The target is a cupin domain-containing protein from Pseudomonadota, possibly just one domain of it.

Target sequence: MTRPSRITDPSYELMDDHEGLSIIYRQHGFPCPLVRWHFHKEYELHLIVASSGKVFVGDYIGNFHPNSLFLTGPNLPHNWISQVAPDQVVEKRDMLVNFTNETV

The starting minibinder has 63 residues: MKFIAKIKIFKGDKPSDYLEKVEELNAKSFLDAISQILKEYGFPPEKLLKGYTIYIDFEEIDE

Folding the sequences together gives this model.
Amino acid sequence: MTRPSRITDPSYELMDDHEGLSIIYRQHGFPCPLVRWHFHKEYELHLIVASSGKVFVGDYIGNFHPNSLFLTGPNLPHNWISQVAPDQVVEKRDMLVNFTNETV
Amino acid sequence: MKFIAKIKIFKGDKPSDYLEKVEELNAKSFLDAISQILKEYGFPPEKLLKGYTIYIDFEEIDE
Repeated sequence: MTRPSRITDPSYELMDDHEGLSIIYRQHGFPCPLVRWHFHKEYELHLIVASSGKVFVGDYIGNFHPNSLFLTGPNLPHNWISQVAPDQVVEKRDMLVNFTNETV
Repeated sequence: MKFIAKIKIFKGDKPSDYLEKVEELNAKSFLDAISQILKEYGFPPEKLLKGYTIYIDFEEIDE
């Protein structure tokens, strides 16, 4: 039995905090454990560098393509799902920066 | 280099405040193009704090 795969409760992500860091850069592929419906307190500047698919931000559903750039604010759930074959891997899909407006 | 940037500013569950614009820009690199757009549309971050998202779709134009 399969439940509808619509967006369910988003997961909170606690960024790895080494005290005093206000900017975290990451890059990863798809599929990846980090590609989930989730939210965090940090802003996110997110660049898709490969593949096309569906983007989910809050209640918004849209499409993304290579060179799509998203800037999301605090605590807004988001996810990007590439439309690729089930066993296909996109080695590097995402380049992103998480940051806060508050500096200590 | 020359880019077309298609900018959409939307609130996740409220498309009534939707803004869409197309900009042509000259930039030294893709990173420079990103910087120009973010300077104009992304900061200061008042809209982001109100729940808006800024989406930019870039296309490089070779002619």

The site consists mostly of strands and loops. The binder's third strand pairs with the target backbone at L69 and L71, while its helices cover nearby hydrophobic side chains. None of these binders has been made or tested; structures and binding effects alike are predictions.

Each design edits the template, meaning the best design so far.

## Design 1: F10Y

Q: Is F10Y an edit I'd regret ordering?

A: Probably; predicted binding gets far worse. F10, in the binder's first strand, packs against target Y60. With tyrosine, the binder finds no reliable placement, suggesting that the added hydroxyl is poorly accommodated.

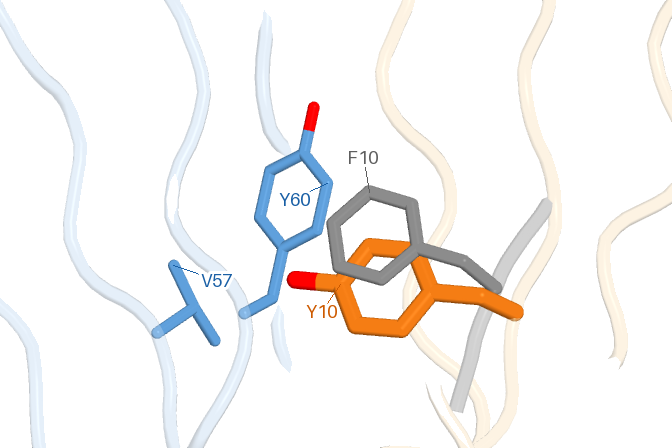
F10Y near target V57 and Y60, with the old side chain gray, the new one orange and target residues blue. These views use one predicted model apiece and draw its polar contacts as dashes; some don't hold up in repeat predictions, and the text doesn't count them.

## Design 2: G51D and Y55G

Q: Do G51D and Y55G raise binding?

A: They don't; predicted binding is flat. Binder loop position 51 loses a faint touch on target L76. In the third strand, glycine gives up Y55's hydrogen bonds to target N63 and S68 and most of its packing. A new backbone bond from binder G12 to target D59 may compensate.

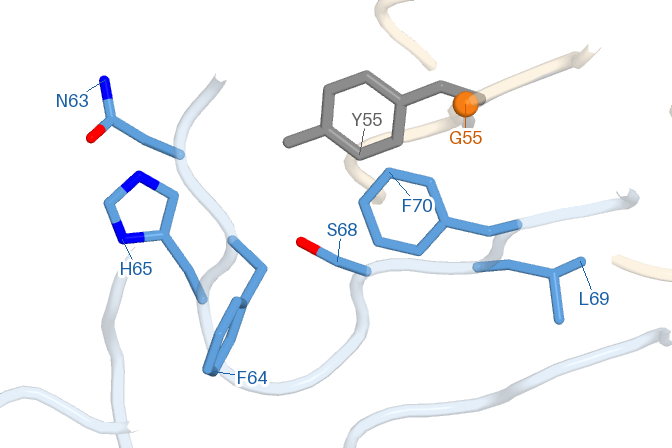
Y55G with target N63, S68 and F70.

## Design 3: F10L

Q: Is binding gained or reduced with F10L?

A: Greatly reduced, by prediction. Leucine still rests against target Y60, so the contacts don't explain the drop. Perhaps the flat phenyl ring fits in a way a branched chain cannot.

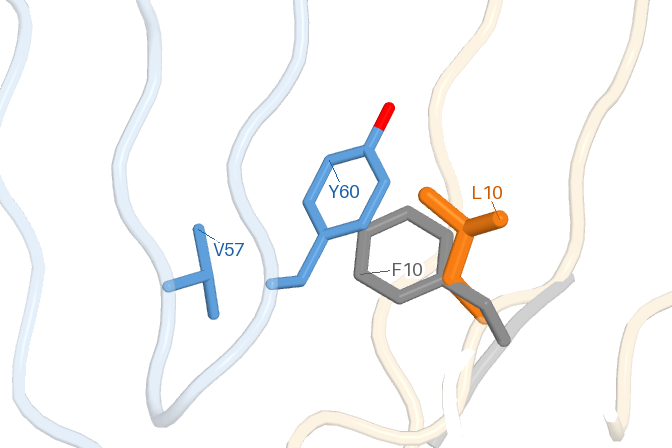
F10L beside target V57 and Y60.

## Design 4: F10Y and P45Y

Q: If we make F10Y and P45Y, do we lose affinity?

A: Yes, predicted affinity falls steeply. Binder F10 and loop residue P45 lie against target Y60 and Y43, respectively, but the edited binder has no dependable pose. F10Y does this alone, so P45Y cannot be judged.

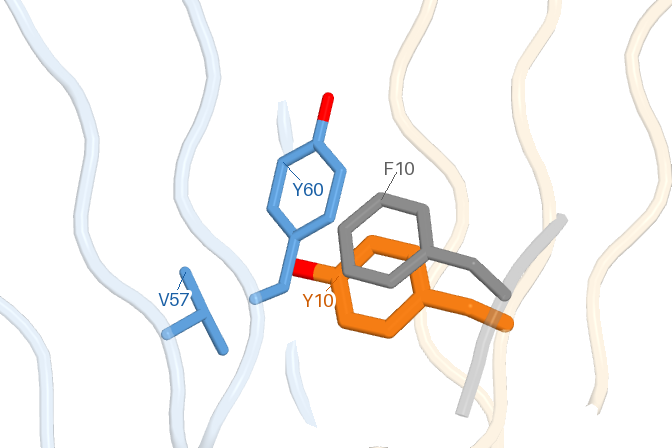
F10Y with target V57 and Y60.

## Design 5: F30Q

Q: Does binding rise after F30Q?

A: No, it is predicted to stay flat. F30, in the binder's first helix, covers target L47 and N67. Polar glutamine makes no lasting contact, and binder L38 shifts from target L45 to L71. The ring seems dispensable.

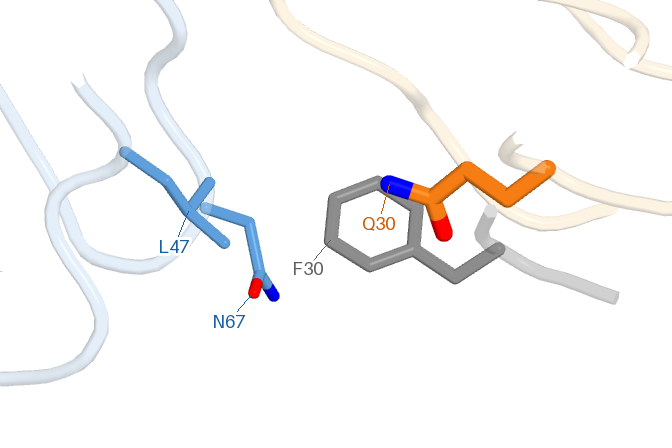
F30Q near target L47 and N67.

## Design 6: F30H and T53S

Q: How does the F30H, T53S variant stack up against the template?

A: Far behind in predicted binding. In the template, binder F30 meets target L47 and N67, and third-strand T53 meets target V57. Both edits reduce nonpolar surface, and no convincing complex emerges. Neither can be blamed individually.

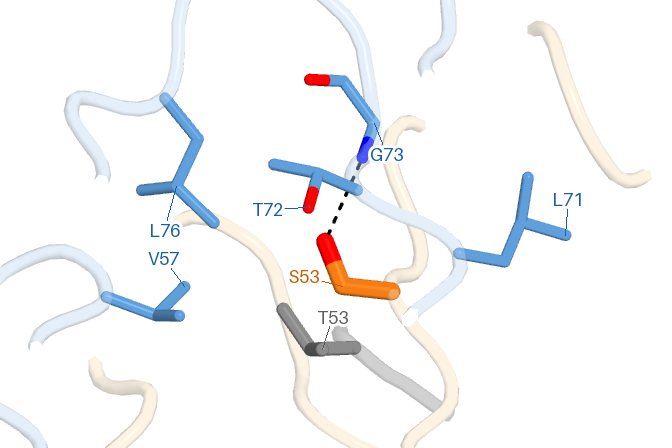
T53S among target V57, T72 and L76.

## Design 7: I54L

Q: Would I regret ordering I54L?

A: Not really; predicted binding is about unchanged, although a few contacts shift elsewhere. This third-strand position keeps its backbone hydrogen bond and packing with target L71. Either hydrophobic isomer appears to suit that leucine.

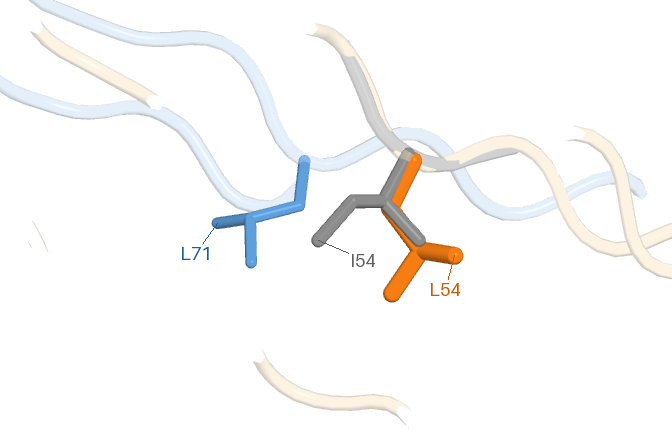
I54L against target L71.

## Design 8: F58S

Q: Does F58S raise binding?

A: It doesn't; it sharply lowers predicted binding. F58, in the binder's third strand, packs against target L69. With small, polar serine, the binder docks differently and position 58 only grazes target L76.

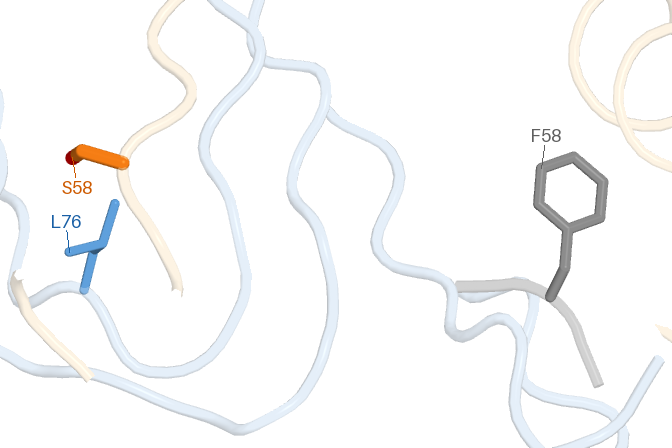
F58S near target L76, with the old binder overlaid on the new pose.

## Design 9: F58M

Q: Is binding gained or reduced with F58M?

A: Neither; the prediction hardly moves. Methionine also lets go of target L69, while binder G12 and P15 gain contacts around target D59. Given the serine result, hydrophobic bulk here may matter more than the L69 contact itself, perhaps by supporting the binder's fold.

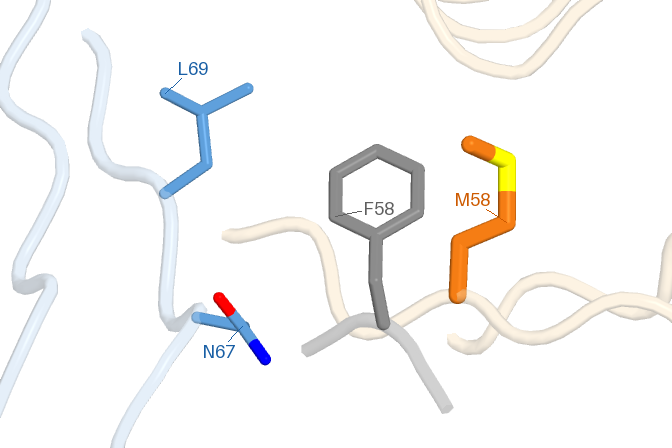
F58M beside target N67 and L69.

## Design 10: G12A and T53V

Q: If we make G12A and T53V, do we lose affinity?

A: No, we gain predicted affinity. Binder loop residue G12 only brushes target D59 and Y60; alanine forms a backbone hydrogen bond with D59 and packs against target L76. Binder position 53, now nonpolar, moves from target V57 to T72.

Binder P15 also settles against target D59 and Y60, and a like-charge approach between binder D13 and target D59 disappears, though binder Y55 loses its bond to target S68. A better-seated loop may help, but credit belongs to the pair. This becomes the template.

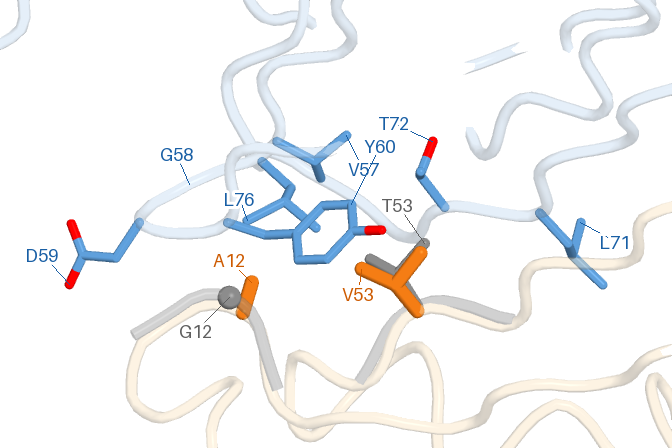
G12A and T53V with target V57, D59, Y60, T72 and L76.

## Design 11: P45I

Q: Does binding rise after P45I?

A: No, computed binding stays flat. Isoleucine takes over proline's packing against target Y43, so this binder loop apparently doesn't need proline's rigidity.

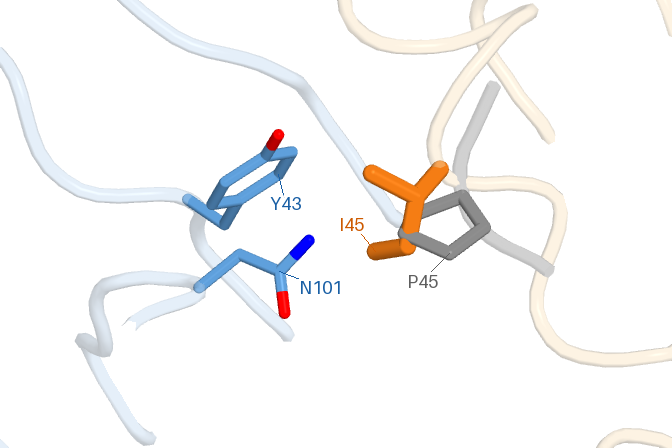
P45I near target Y43 and N101.

## Design 12: I54L

Q: How does I54L stack up against the new template?

A: Roughly level in predicted binding. Leucine again preserves the backbone bond and packing with target L71. Binder L49 loses touch with target Y43, at no evident cost.

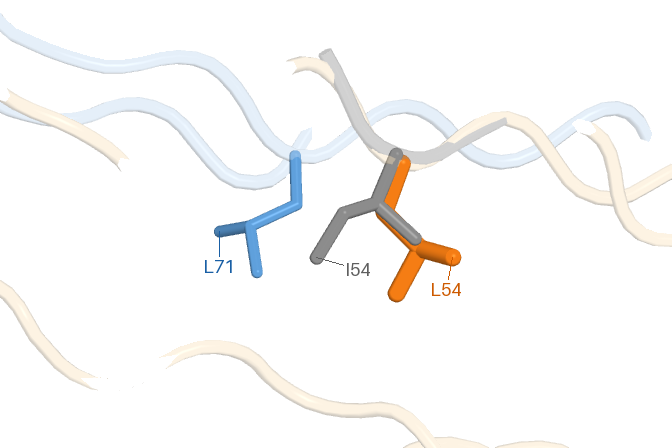
I54L beside target L71.

## Design 13: D13P

Q: Is D13P something I'd regret ordering?

A: Not really; expected binding is much the same. Binder D13 scarcely reaches target D59. Proline packs against target L76 and forms a backbone bond with D59, but binder A12 loses its own. The loop seems to trade one bond for another.

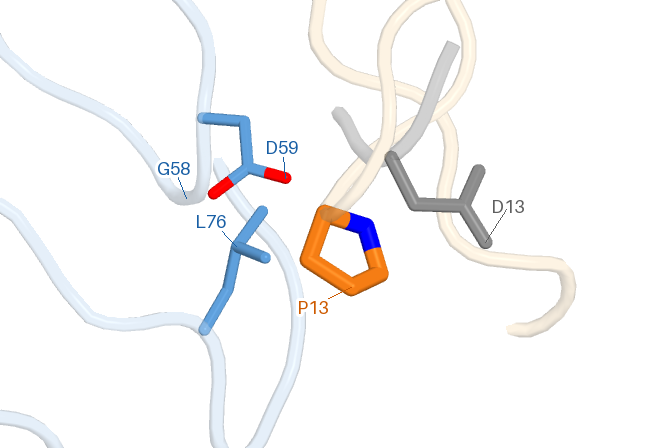
D13P with target G58, D59 and L76.

## Design 14: P45V

Q: Does P45V raise binding?

A: It doesn't; modelled binding is flat. Valine only skims target Y43, where proline packs, and N101. Binder L49 also leaves that tyrosine, while binder F43 gains target L71. Close packing at position 45 looks optional.

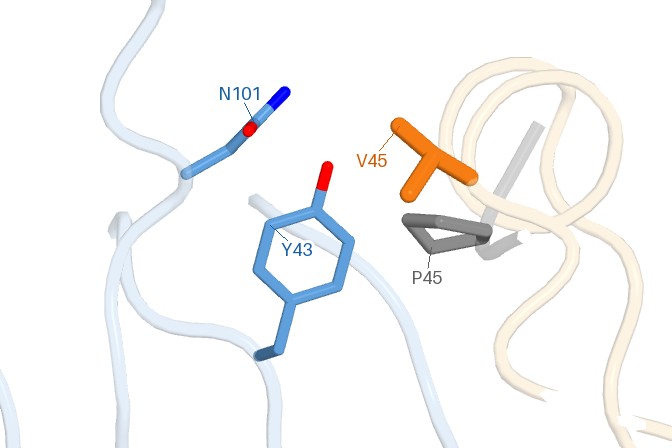
P45V near target Y43 and N101.

## Design 15: F30Y and Y55L

Q: Is binding gained or reduced with F30Y and Y55L?

A: Reduced, by prediction. Binder Y30 keeps target N67 but loses L47. Binder L55 keeps target F70, but loses S68 and cannot hydrogen-bond through its side chain to N63. Binder F58 also loses its backbone bond with target N67 and its packing on L69. Weaker strand pairing could explain the drop, though neither edit is isolated.

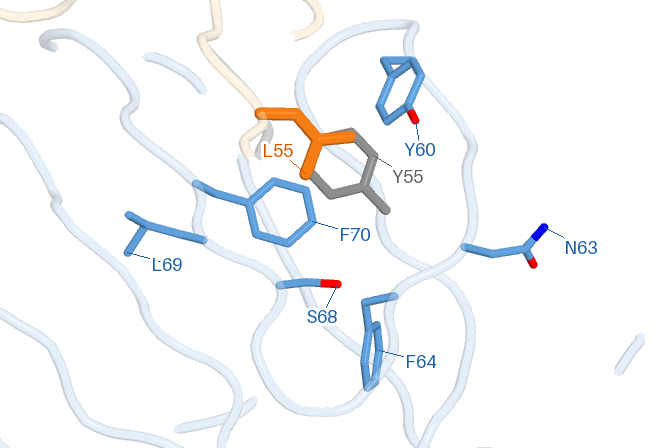
Y55L with target N63, S68 and F70.

## Design 16: F10L and V53H

Q: If we make F10L and V53H, do we lose affinity?

A: Yes, predicted affinity plunges. Binder L10 touches target V57 as well as Y60. Binder H53 keeps target T72, adds G73 and L76, and bonds to the G73 backbone. However, binder A12 loses its hold on target D59 and L76. F10L is already costly alone, so histidine's effect is unclear.

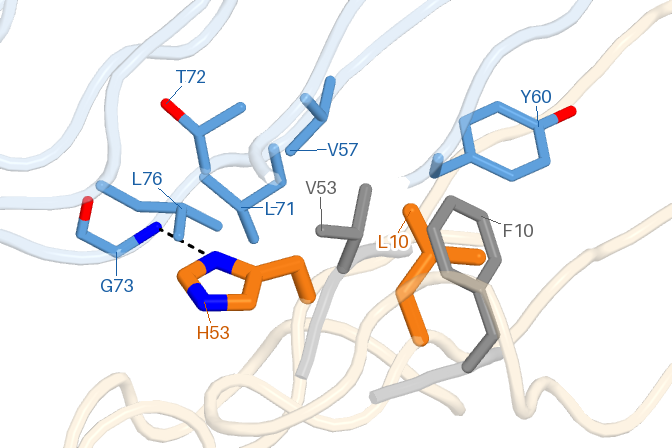
F10L and V53H among target V57, Y60, T72, G73 and L76.

## Design 17: A12Q and D57P

Q: Does binding rise after A12Q and D57P?

A: No, predicted binding falls a long way. Binder Q12 stays against target L76 but exchanges the backbone bond with target D59 for a bond to the P74 backbone. Binder P57 loses aspartate's bond to target S68, and proline, lacking a backbone NH, often disrupts strands. Either edit could be responsible.

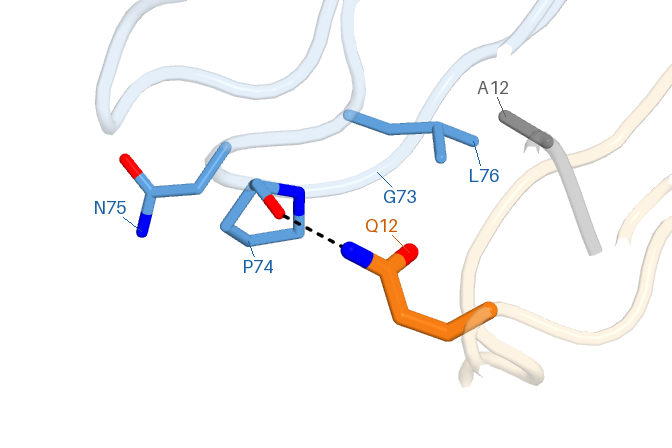
A12Q near target P74 and L76, with the old binder overlaid on the new pose.

## Design 18: Y55R

Q: How does Y55R stack up against the template?

A: Ahead of it in predicted binding. Like tyrosine, arginine bonds to the backbone of target N63 and packs against F70. It adds a hydrogen bond to target Y60, while binder D57 takes over packing on target S68. Its long stem and polar tip plausibly suit this mixed surface. The edit is kept.

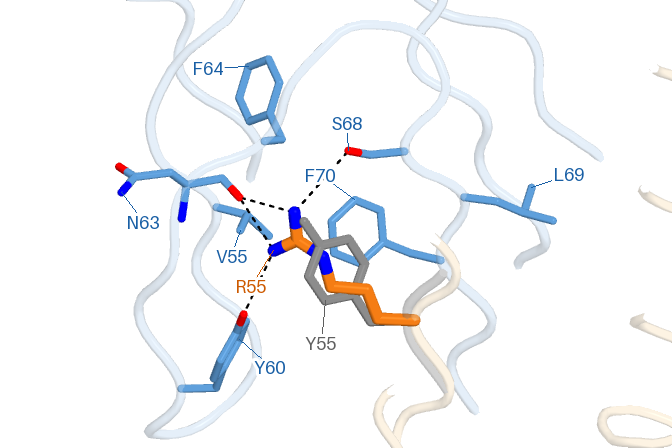
Y55R with target Y60, N63, S68 and F70.

## What the target wants

The best design carries G12A, T53V and Y55R, and is predicted to bind better than the start, with a confidently modelled interface.

Its sequence: MKFIAKIKIFKADKPSDYLEKVEELNAKSFLDAISQILKEYGFPPEKLLKGYVIRIDFEEIDE

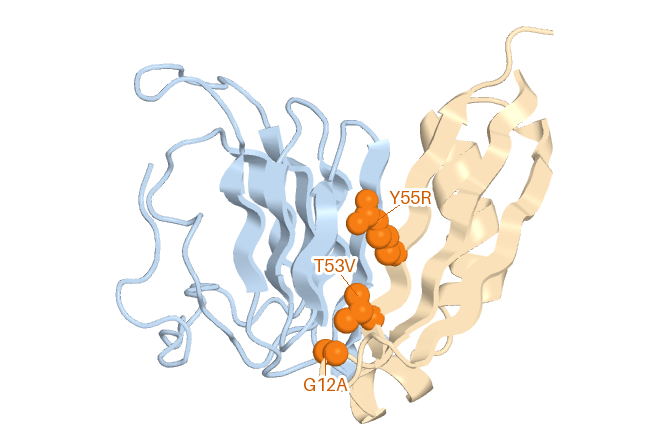
The whole complex, with the target pale blue, the binder pale orange and side chains that differ from the start as orange spheres.

The predictions favor a binder strand whose I54, I56 and F58 pair with the target backbone at L71, L69 and N67. Position 54 accepts isoleucine or leucine, and position 58 a large hydrophobic residue. Along this strand, they favor arginine at 55, reaching target Y60 and N63, and retaining D57 beside target S68.

They also favor phenylalanine at binder position 10 against target Y60, and A12 together with V53, with the binder loop bonded to the backbone of target D59. Binder I34, L38, L48 and L49 supply hydrophobic packing, though none is edited here. Position 45 accepts proline, isoleucine or valine, and position 30 tolerates glutamine.

The predictions argue against tyrosine or leucine at binder position 10 and serine at 58. They also disfavor F30H with T53S, F30Y with Y55L, and A12Q with D57P, without showing which edit in each pair is responsible.